Recognition of an Actinomycetota cupin by a minibinder

The binder covers a surface of strands, loops and a helical segment on a cupin domain-containing protein from Actinomycetota. This surface mixes arginines, nonpolar side chains and exposed backbone groups. All structures and binding effects described here are predicted by computation, and none is an experimental finding.

Target sequence: MSRPVVVVEPGQGHRFGNVEFLARTTDTPFFNLGIVTLGPGQGVERHVHRAEDDSFLVLDGTLSVTLGEDGREVAAGAGTFVLIPDGTPHAIVNNGATDVRILNIHAPGGFDRRIGLR

Starting binder, 77 residues: MTIEFERVPEEFEDVIVYVGKDPDGNKYGFVIYKDTNEPRLYGFNDLITIKLVDEEKQLYEVRDKKGNLLFTVKLKD

Modelled complex:
């Protein structure tokens, strides 16, 4: 079965909170892809994904990332890619003075459904 | 303020998923992990803590890092 080609212009993704989803489970079974924007002091508390890998590429700014059980800290500047396997605890925060933007990928698909996007 | 979150009809093996909407129309996901009963709020990008404050009423308090109450969540099965 052929799926339609998806083209999303900037800002025309499907918004859910601070995430602009560009590709969702209804578009492809293989991943979800979104743009996340974090203002100064914003972030996501320590958590773990149980059904998908989490990954992101920093587009703008520097994202402070805390990884693993031991809390290894990384300052991920623009161009840095982070892959976080399912089961790995992590946290992110923008400790800078400007917005941080990341391209965020969850794989396989289904993440959008499991967080309540409808 | 209290935001009511309604359970989605979809069943998952590992999570219970609720959806709520604030007065401005912003949608959020409130997810409970079945193995730990830990809650997590999706769609909200401020750093927060979530505390169950009334198990019978399914009420949770969402607070910022300074301890200020941002809103209360009520789950509706």
């Amino acid at each position: 079965m052929s799926r339609p080609v998806v083209v999303v212009e900037p800002g025309q993704g499907h918004r859910f909170g601070n995430v602009e989803f560009l590709a969702r489970t209804t578009d492809t079974p293989f991943f979800n892809l979104g743009i996340v924007t974090l203002g100064p002091g914003q972030g996501v508390e320590r958590h773990v994904h149980r059904a998908e890998d989490d990954s992101f590429l920093v587009l703008d700014g520097t994202l402070s990332v805390t990884l693993g059980e031991d809390g290894r800290e990384v300052a991920a500047g623009a161009g840095t890619f982070v892959l976080i396997p399912d089961g790995t605890p992590h946290a992110i925060v923008n400790n800078g003075a400007t917005d941080v933007r990341i391209l965020n990928i969850h794989a396989p698909g289904g993440f959008d459904r499991r967080i309540g996007l409808r | 303020m209290t935001i009511e979150f309604e359970r989605v009809p979809e069943e998952f093996e590992d999570v219970i998923v609720y959806v709520g909407k604030d007065p401005d129309g912003n949608k959020y996901g409130f997810v409970i992990y079945k193995d730990t009963n830990e809650p997590r709020l999706y769609g909200f990008n401020d750093l927060i803590t979530i505390k169950l404050v009334d198990e019978e009423k399914q009420l949770y308090e969402v607070r910022d890092k300074k301890g200020n109450l941002l809103f209360t969540v009520k789950l509706k099965d």

Each mutant is made from, and compared with, the reference, meaning the best design so far. Substitutions are always in the binder and are carried forward only where stated.

1. Y33T replaces a strand tyrosine that rests against target Arg50. Relative to the reference, the predicted association is essentially unaltered. Threonine only grazes Arg50, suggesting that the ring's contact is dispensable.

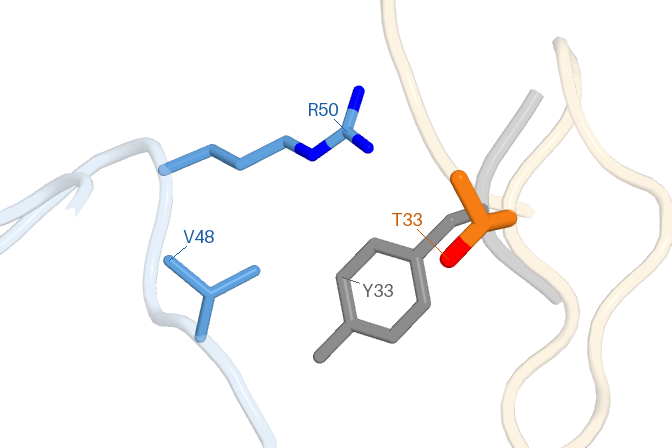
Y33T beside target Val48 and Arg50, with the old side chain gray, the new one orange and target residues blue. Dashes in these pictures mark polar contacts in a single prediction; the text counts only contacts that most of the models share.

2. Y33E puts an acid in place of the same tyrosine on target Arg50. Following this substitution, the modelled complex shows about the same binding. Glutamate forms a salt bridge with Arg50, apparently an even trade for the packing.

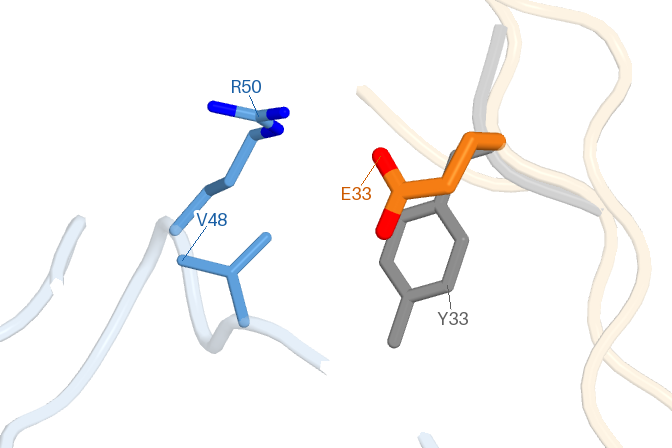
Y33E with target Val48 and Arg50.

3. Y28F removes the hydroxyl from a strand tyrosine that brushes target Phe16. The change is predicted to be roughly neutral. The ring still brushes Phe16, while binder Val8 leaves target Arg118 and binder Ile48 loses its backbone hydrogen bond to target Glu45, at no evident cost.

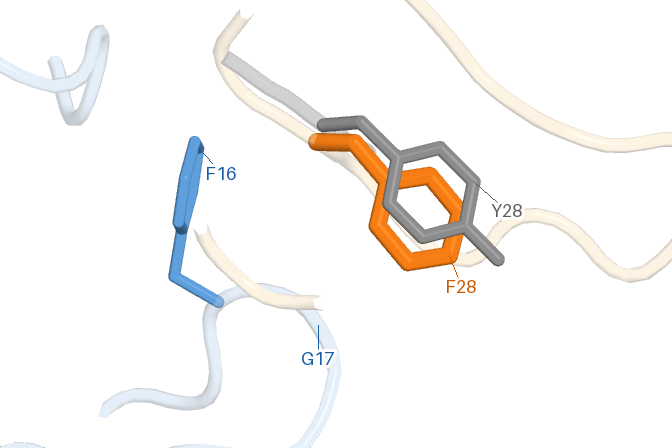
Y28F with target Phe16 and Gly17.

4. R40K exchanges a strand arginine that lies against target His47 and hydrogen-bonds to it. The resulting binder is expected to grip about as firmly as the reference. Lysine keeps the packing without the bond, which therefore seems to contribute little.

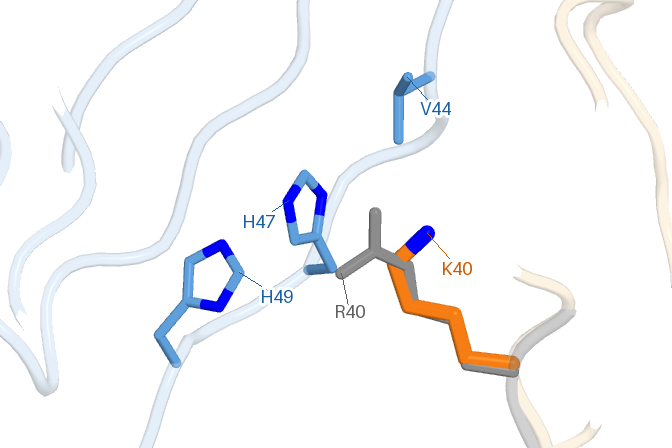
R40K near target Val44, His47 and His49.

5. F12D+R40T alters a loop phenylalanine lying on target Arg113 and Arg114, along with the arginine bonded to target His47. The pair seems to diminish predicted affinity. Aspartate touches only Arg114, and threonine has no steady partner. Target Arg114 also gains contact with binder Val15 but loses its salt bridge to binder Asp14. Reduced packing at either substituted site could be responsible.

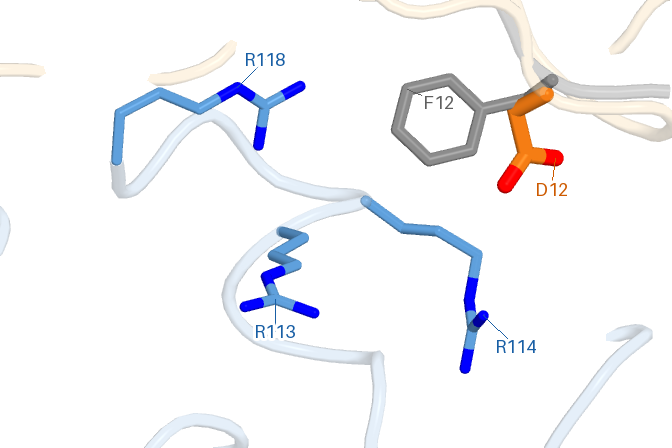
F12D with target Arg113, Arg114 and Arg118.

6. N45Q lengthens a loop asparagine that touches target Asn18, Leu38 and Gln42 and hydrogen-bonds to Gln42 and the backbones of target Thr37 and Gly43. In predicted binding, this is neither a clear gain nor a loss. Glutamine retains the Asn18 and Leu38 contacts and the backbone bond to Gly43. A new bond to Asn18 may offset those lost.

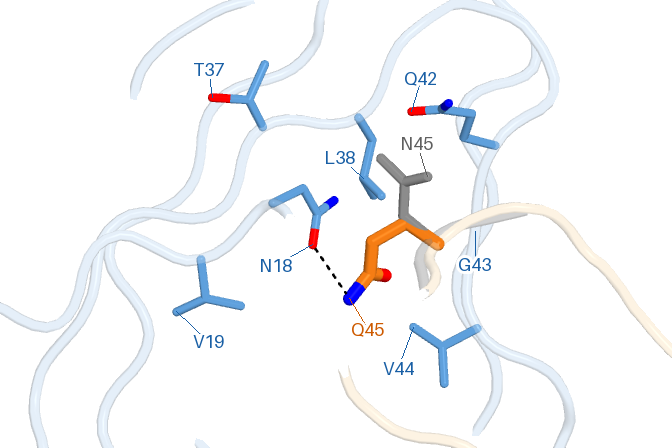
N45Q among target Asn18, Thr37, Leu38, Gln42 and Gly43.

7. N45P replaces that asparagine, with its bonds to target Thr37, Gln42 and Gly43, by proline. Relative to the reference, the computed association strengthens, and this mutant becomes the reference. Proline sits against target Asn18 and Gln42 and keeps the backbone bond to Gly43, while binder Tyr28 settles onto target Gly17. The ring restricts backbone rotation and may hold the loop in a shape suited to binding.

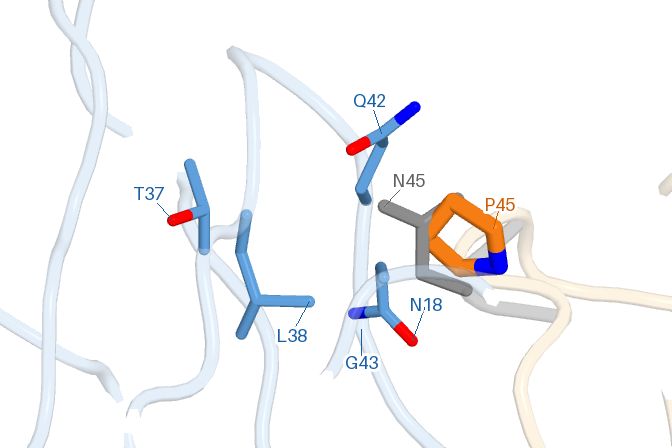
N45P among target Asn18, Thr37, Leu38, Gln42 and Gly43.

8. V15I enlarges a strand valine that scarcely reaches target Arg114. Following this substitution, the complex shows improved predicted binding, and the mutant is the new reference. Isoleucine lies against Arg114, whose long side chain offers nonpolar surface as well as charge, although this contact alone need not explain the gain.

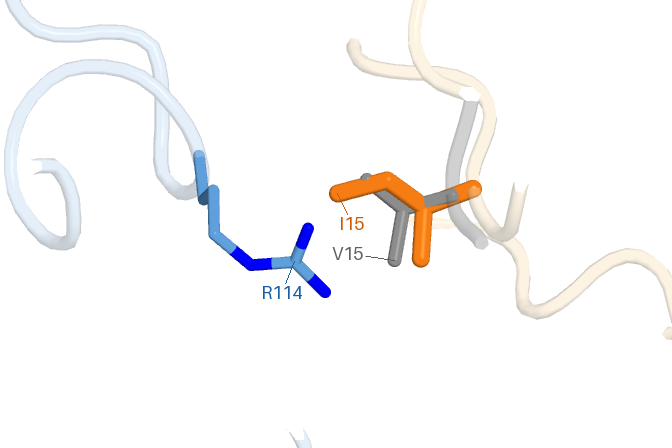
V15I beside target Arg114.

9. E10D+D14M changes two loop acids that, in the current reference, form salt bridges with target Arg113 and Arg114, respectively. The prediction is a far worse binder. The new aspartate pairs with target Arg118 instead, and methionine finds no lasting contact. Disturbing both charge pairs may loosen the loop from the target helix, but the two effects cannot be separated.

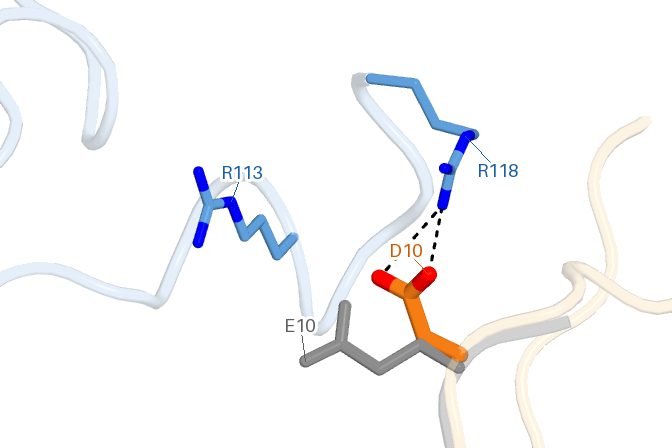
E10D with target Arg113 and Arg118.

10. I48V trims a loop residue whose backbone hydrogen-bonds to target Glu45. It yields a binder modelled to hold about as firmly as the reference. The bond persists, as befits an interaction made by the main chain.

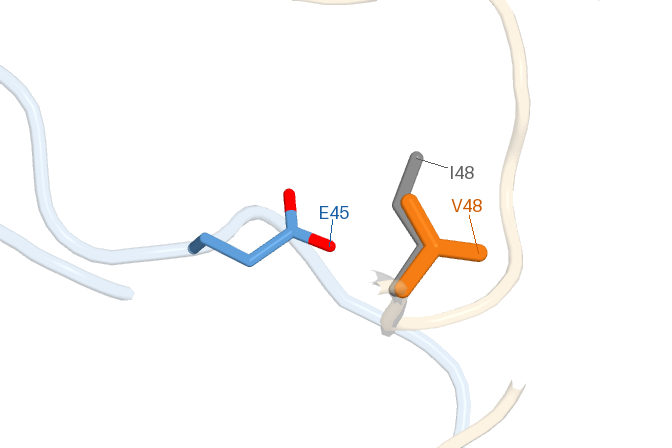
I48V beside target Glu45.

11. I15S puts a small polar residue where isoleucine meets target Arg114. It seems to leave predicted affinity intact. Serine makes no steady contact, and binder Asp14 loses its salt bridge to Arg114. The contacts thus do not explain why isoleucine outperforms valine yet roughly ties with serine.

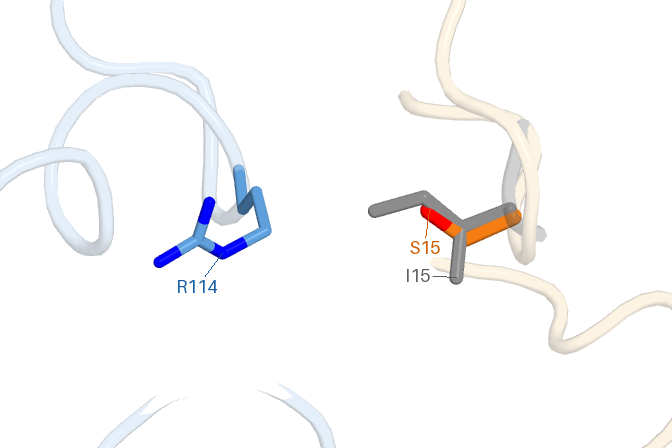
I15S beside target Arg114.

12. G43D adds a side chain to a binder loop glycine that pairs, backbone to backbone, with target Asn18. In predicted binding, this is a large step backward. The mutant cannot be placed reliably on the target, so its contacts are unknown. The position plausibly needs glycine's small size or unusual backbone freedom.

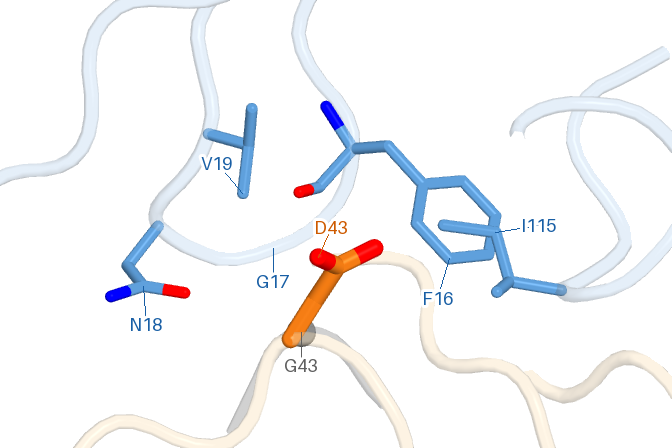
G43D laid onto the earlier design's pose, near target Phe16, Gly17, Asn18, Val19 and Ile115.

13. L47A shortens a loop leucine nestled against target Gly43, Val44, Glu45 and Val93. Relative to the reference, the modelled association weakens greatly. Alanine has no stable contact, and the bond from binder Ile48 to target Glu45 disappears, though binder Asp46 gains packing against target Gln42. Leucine probably anchors the loop by covering this patch.

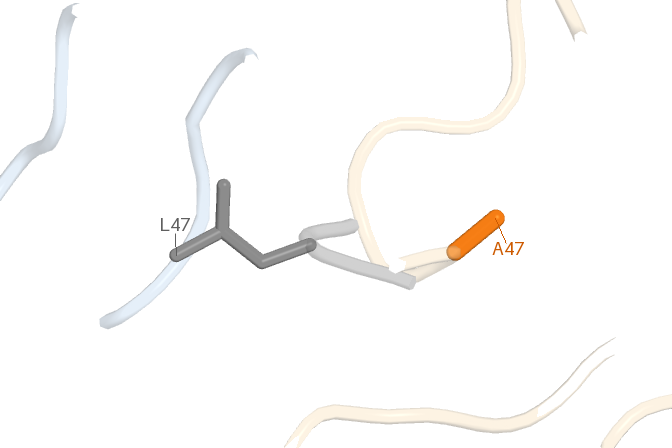
L47A with the old binder laid onto the new pose and no target residue close enough to draw.

14. V19Y+L47H changes a strand valine touching target Gly116, and the leucine on the patch around target Val44 and Val93. Following these substitutions, computed binding is severely impaired. Tyrosine meets target Arg118, while histidine touches and hydrogen-bonds to target Glu45 alone. Binder Tyr28 leaves target Gly17, and binder Gly43 loses its bond to target Asn18. Polar histidine may replace leucine poorly, but the tyrosine could share the blame.

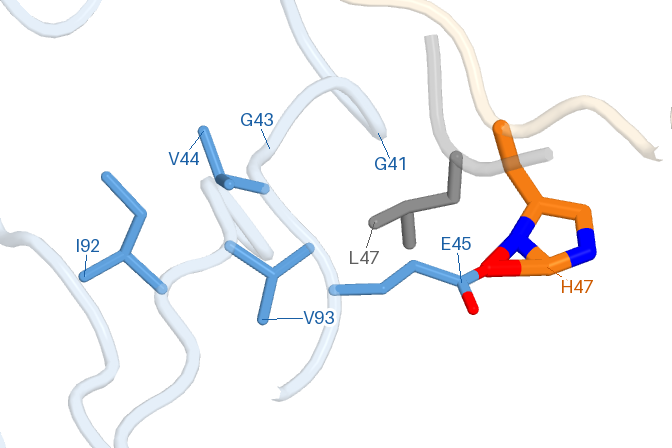
L47H with target Gly43, Val44, Glu45 and Val93.

15. K27Q removes the charge from a strand lysine that leans on target Phe16 and shares a backbone hydrogen bond with target Gly17. The prediction points to a neutral change. Both interactions survive, so the positive charge appears unnecessary.

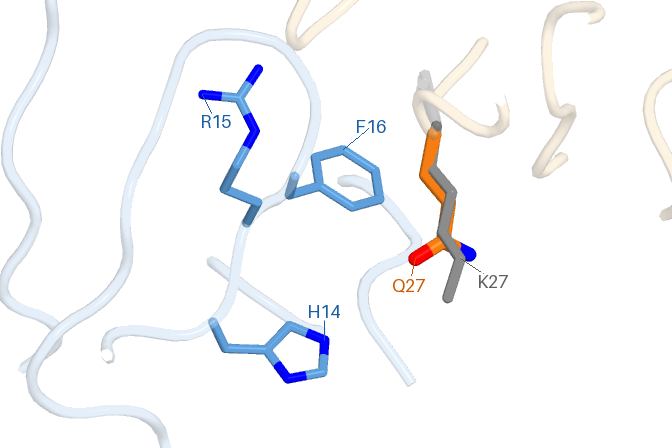
K27Q near target His14, Arg15 and Phe16.

16. Y28Q replaces the ring now resting on target Gly17 with a flexible amide. It yields a binder expected to grip less firmly. Glutamine only skims target Phe16, and the bond between binder Gly43 and target Asn18 is lost. Given the earlier tolerance of phenylalanine, an aromatic ring may help seat this region.

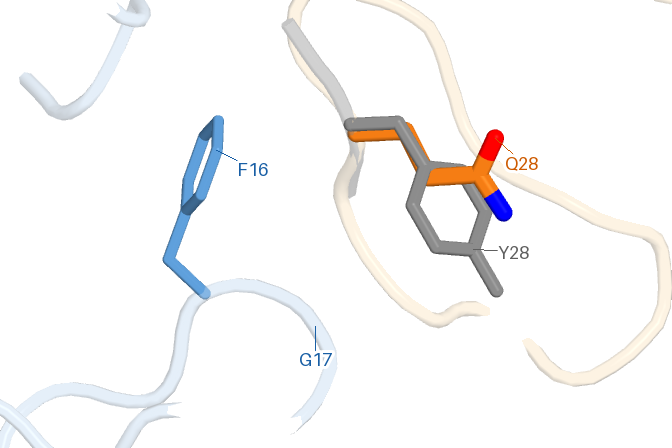
Y28Q with target Phe16 and Gly17.

17. L47Y puts an aromatic ring where leucine meets target Gly43, Val44, Glu45 and Val93. It appears to diminish predicted affinity sharply. Tyrosine keeps these neighbors and adds a hydrogen bond to the backbone of target Ile92, but binder Ile48 loses its bond to Glu45. That loss is harmless in Y28F, so the contacts explain little, and the ring may simply fit poorly.

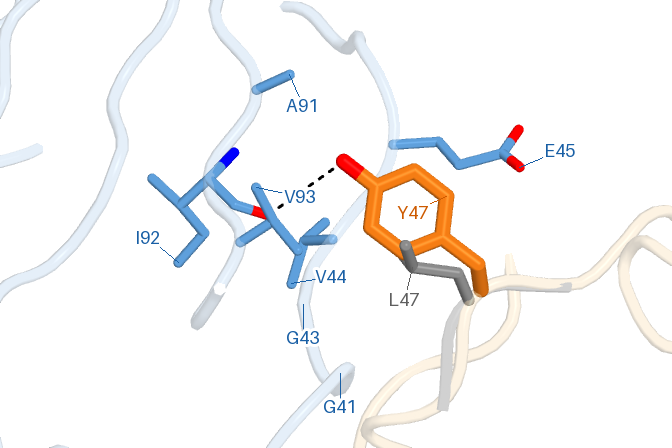
L47Y with target Gly43, Val44, Glu45, Ile92 and Val93.

18. K27E+V31Y reverses the charge of the lysine at target Phe16 and Gly17, and enlarges a valine on the same strand that just reaches target Arg114 and Ile115. In predicted binding, the pair improves on the reference and is kept. Glutamate preserves lysine's contacts, and tyrosine packs against Ile115. Binder Val17 also reaches Ile115, binder Tyr42 meets target Phe16, and binder Tyr33 bonds to the backbone of target Val48. Fuller nonpolar packing is a plausible cause, though neither substitution is tested alone.

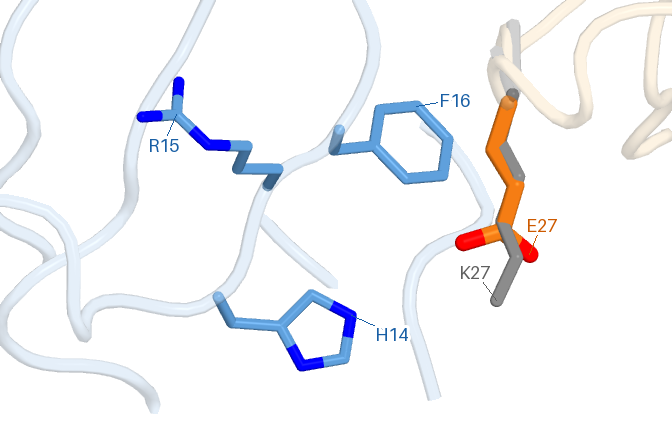
K27E near target His14, Arg15 and Phe16.

The best design overall carries V15I+K27E+V31Y+N45P and is predicted to bind far better than the start, with a confidently modelled interface.

Final binder: MTIEFERVPEEFEDIIVYVGKDPDGNEYGFYIYKDTNEPRLYGFPDLITIKLVDEEKQLYEVRDKKGNLLFTVKLKD

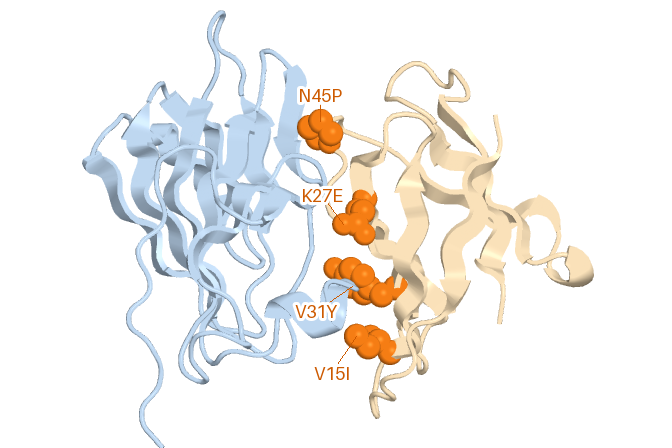
The final complex, with the target pale blue, the binder pale orange and side chains that differ from the start as orange spheres.

Against this target, the predictions favor a binder loop with glycine at 43, proline at 45 and leucine at 47, combining backbone hydrogen bonds with an aliphatic fit over target Val44 and Val93. They also favor an aromatic ring at binder position 28, and Glu27 together with Tyr31, the latter covering target Ile115. Isoleucine is preferred to valine at 15, although serine does about as well.

Binder positions 33, 40 and 48 tolerate the single substitutions tried. The predictions argue against aspartate at 43, alanine or tyrosine at 47 and glutamine at 28, and against the pairs F12D+R40T, E10D+D14M and V19Y+L47H. The acidic and aromatic residues facing target Arg113 and Arg114 are therefore best retained. Overall, shape and packing appear to matter more here than an added hydrogen bond or salt bridge.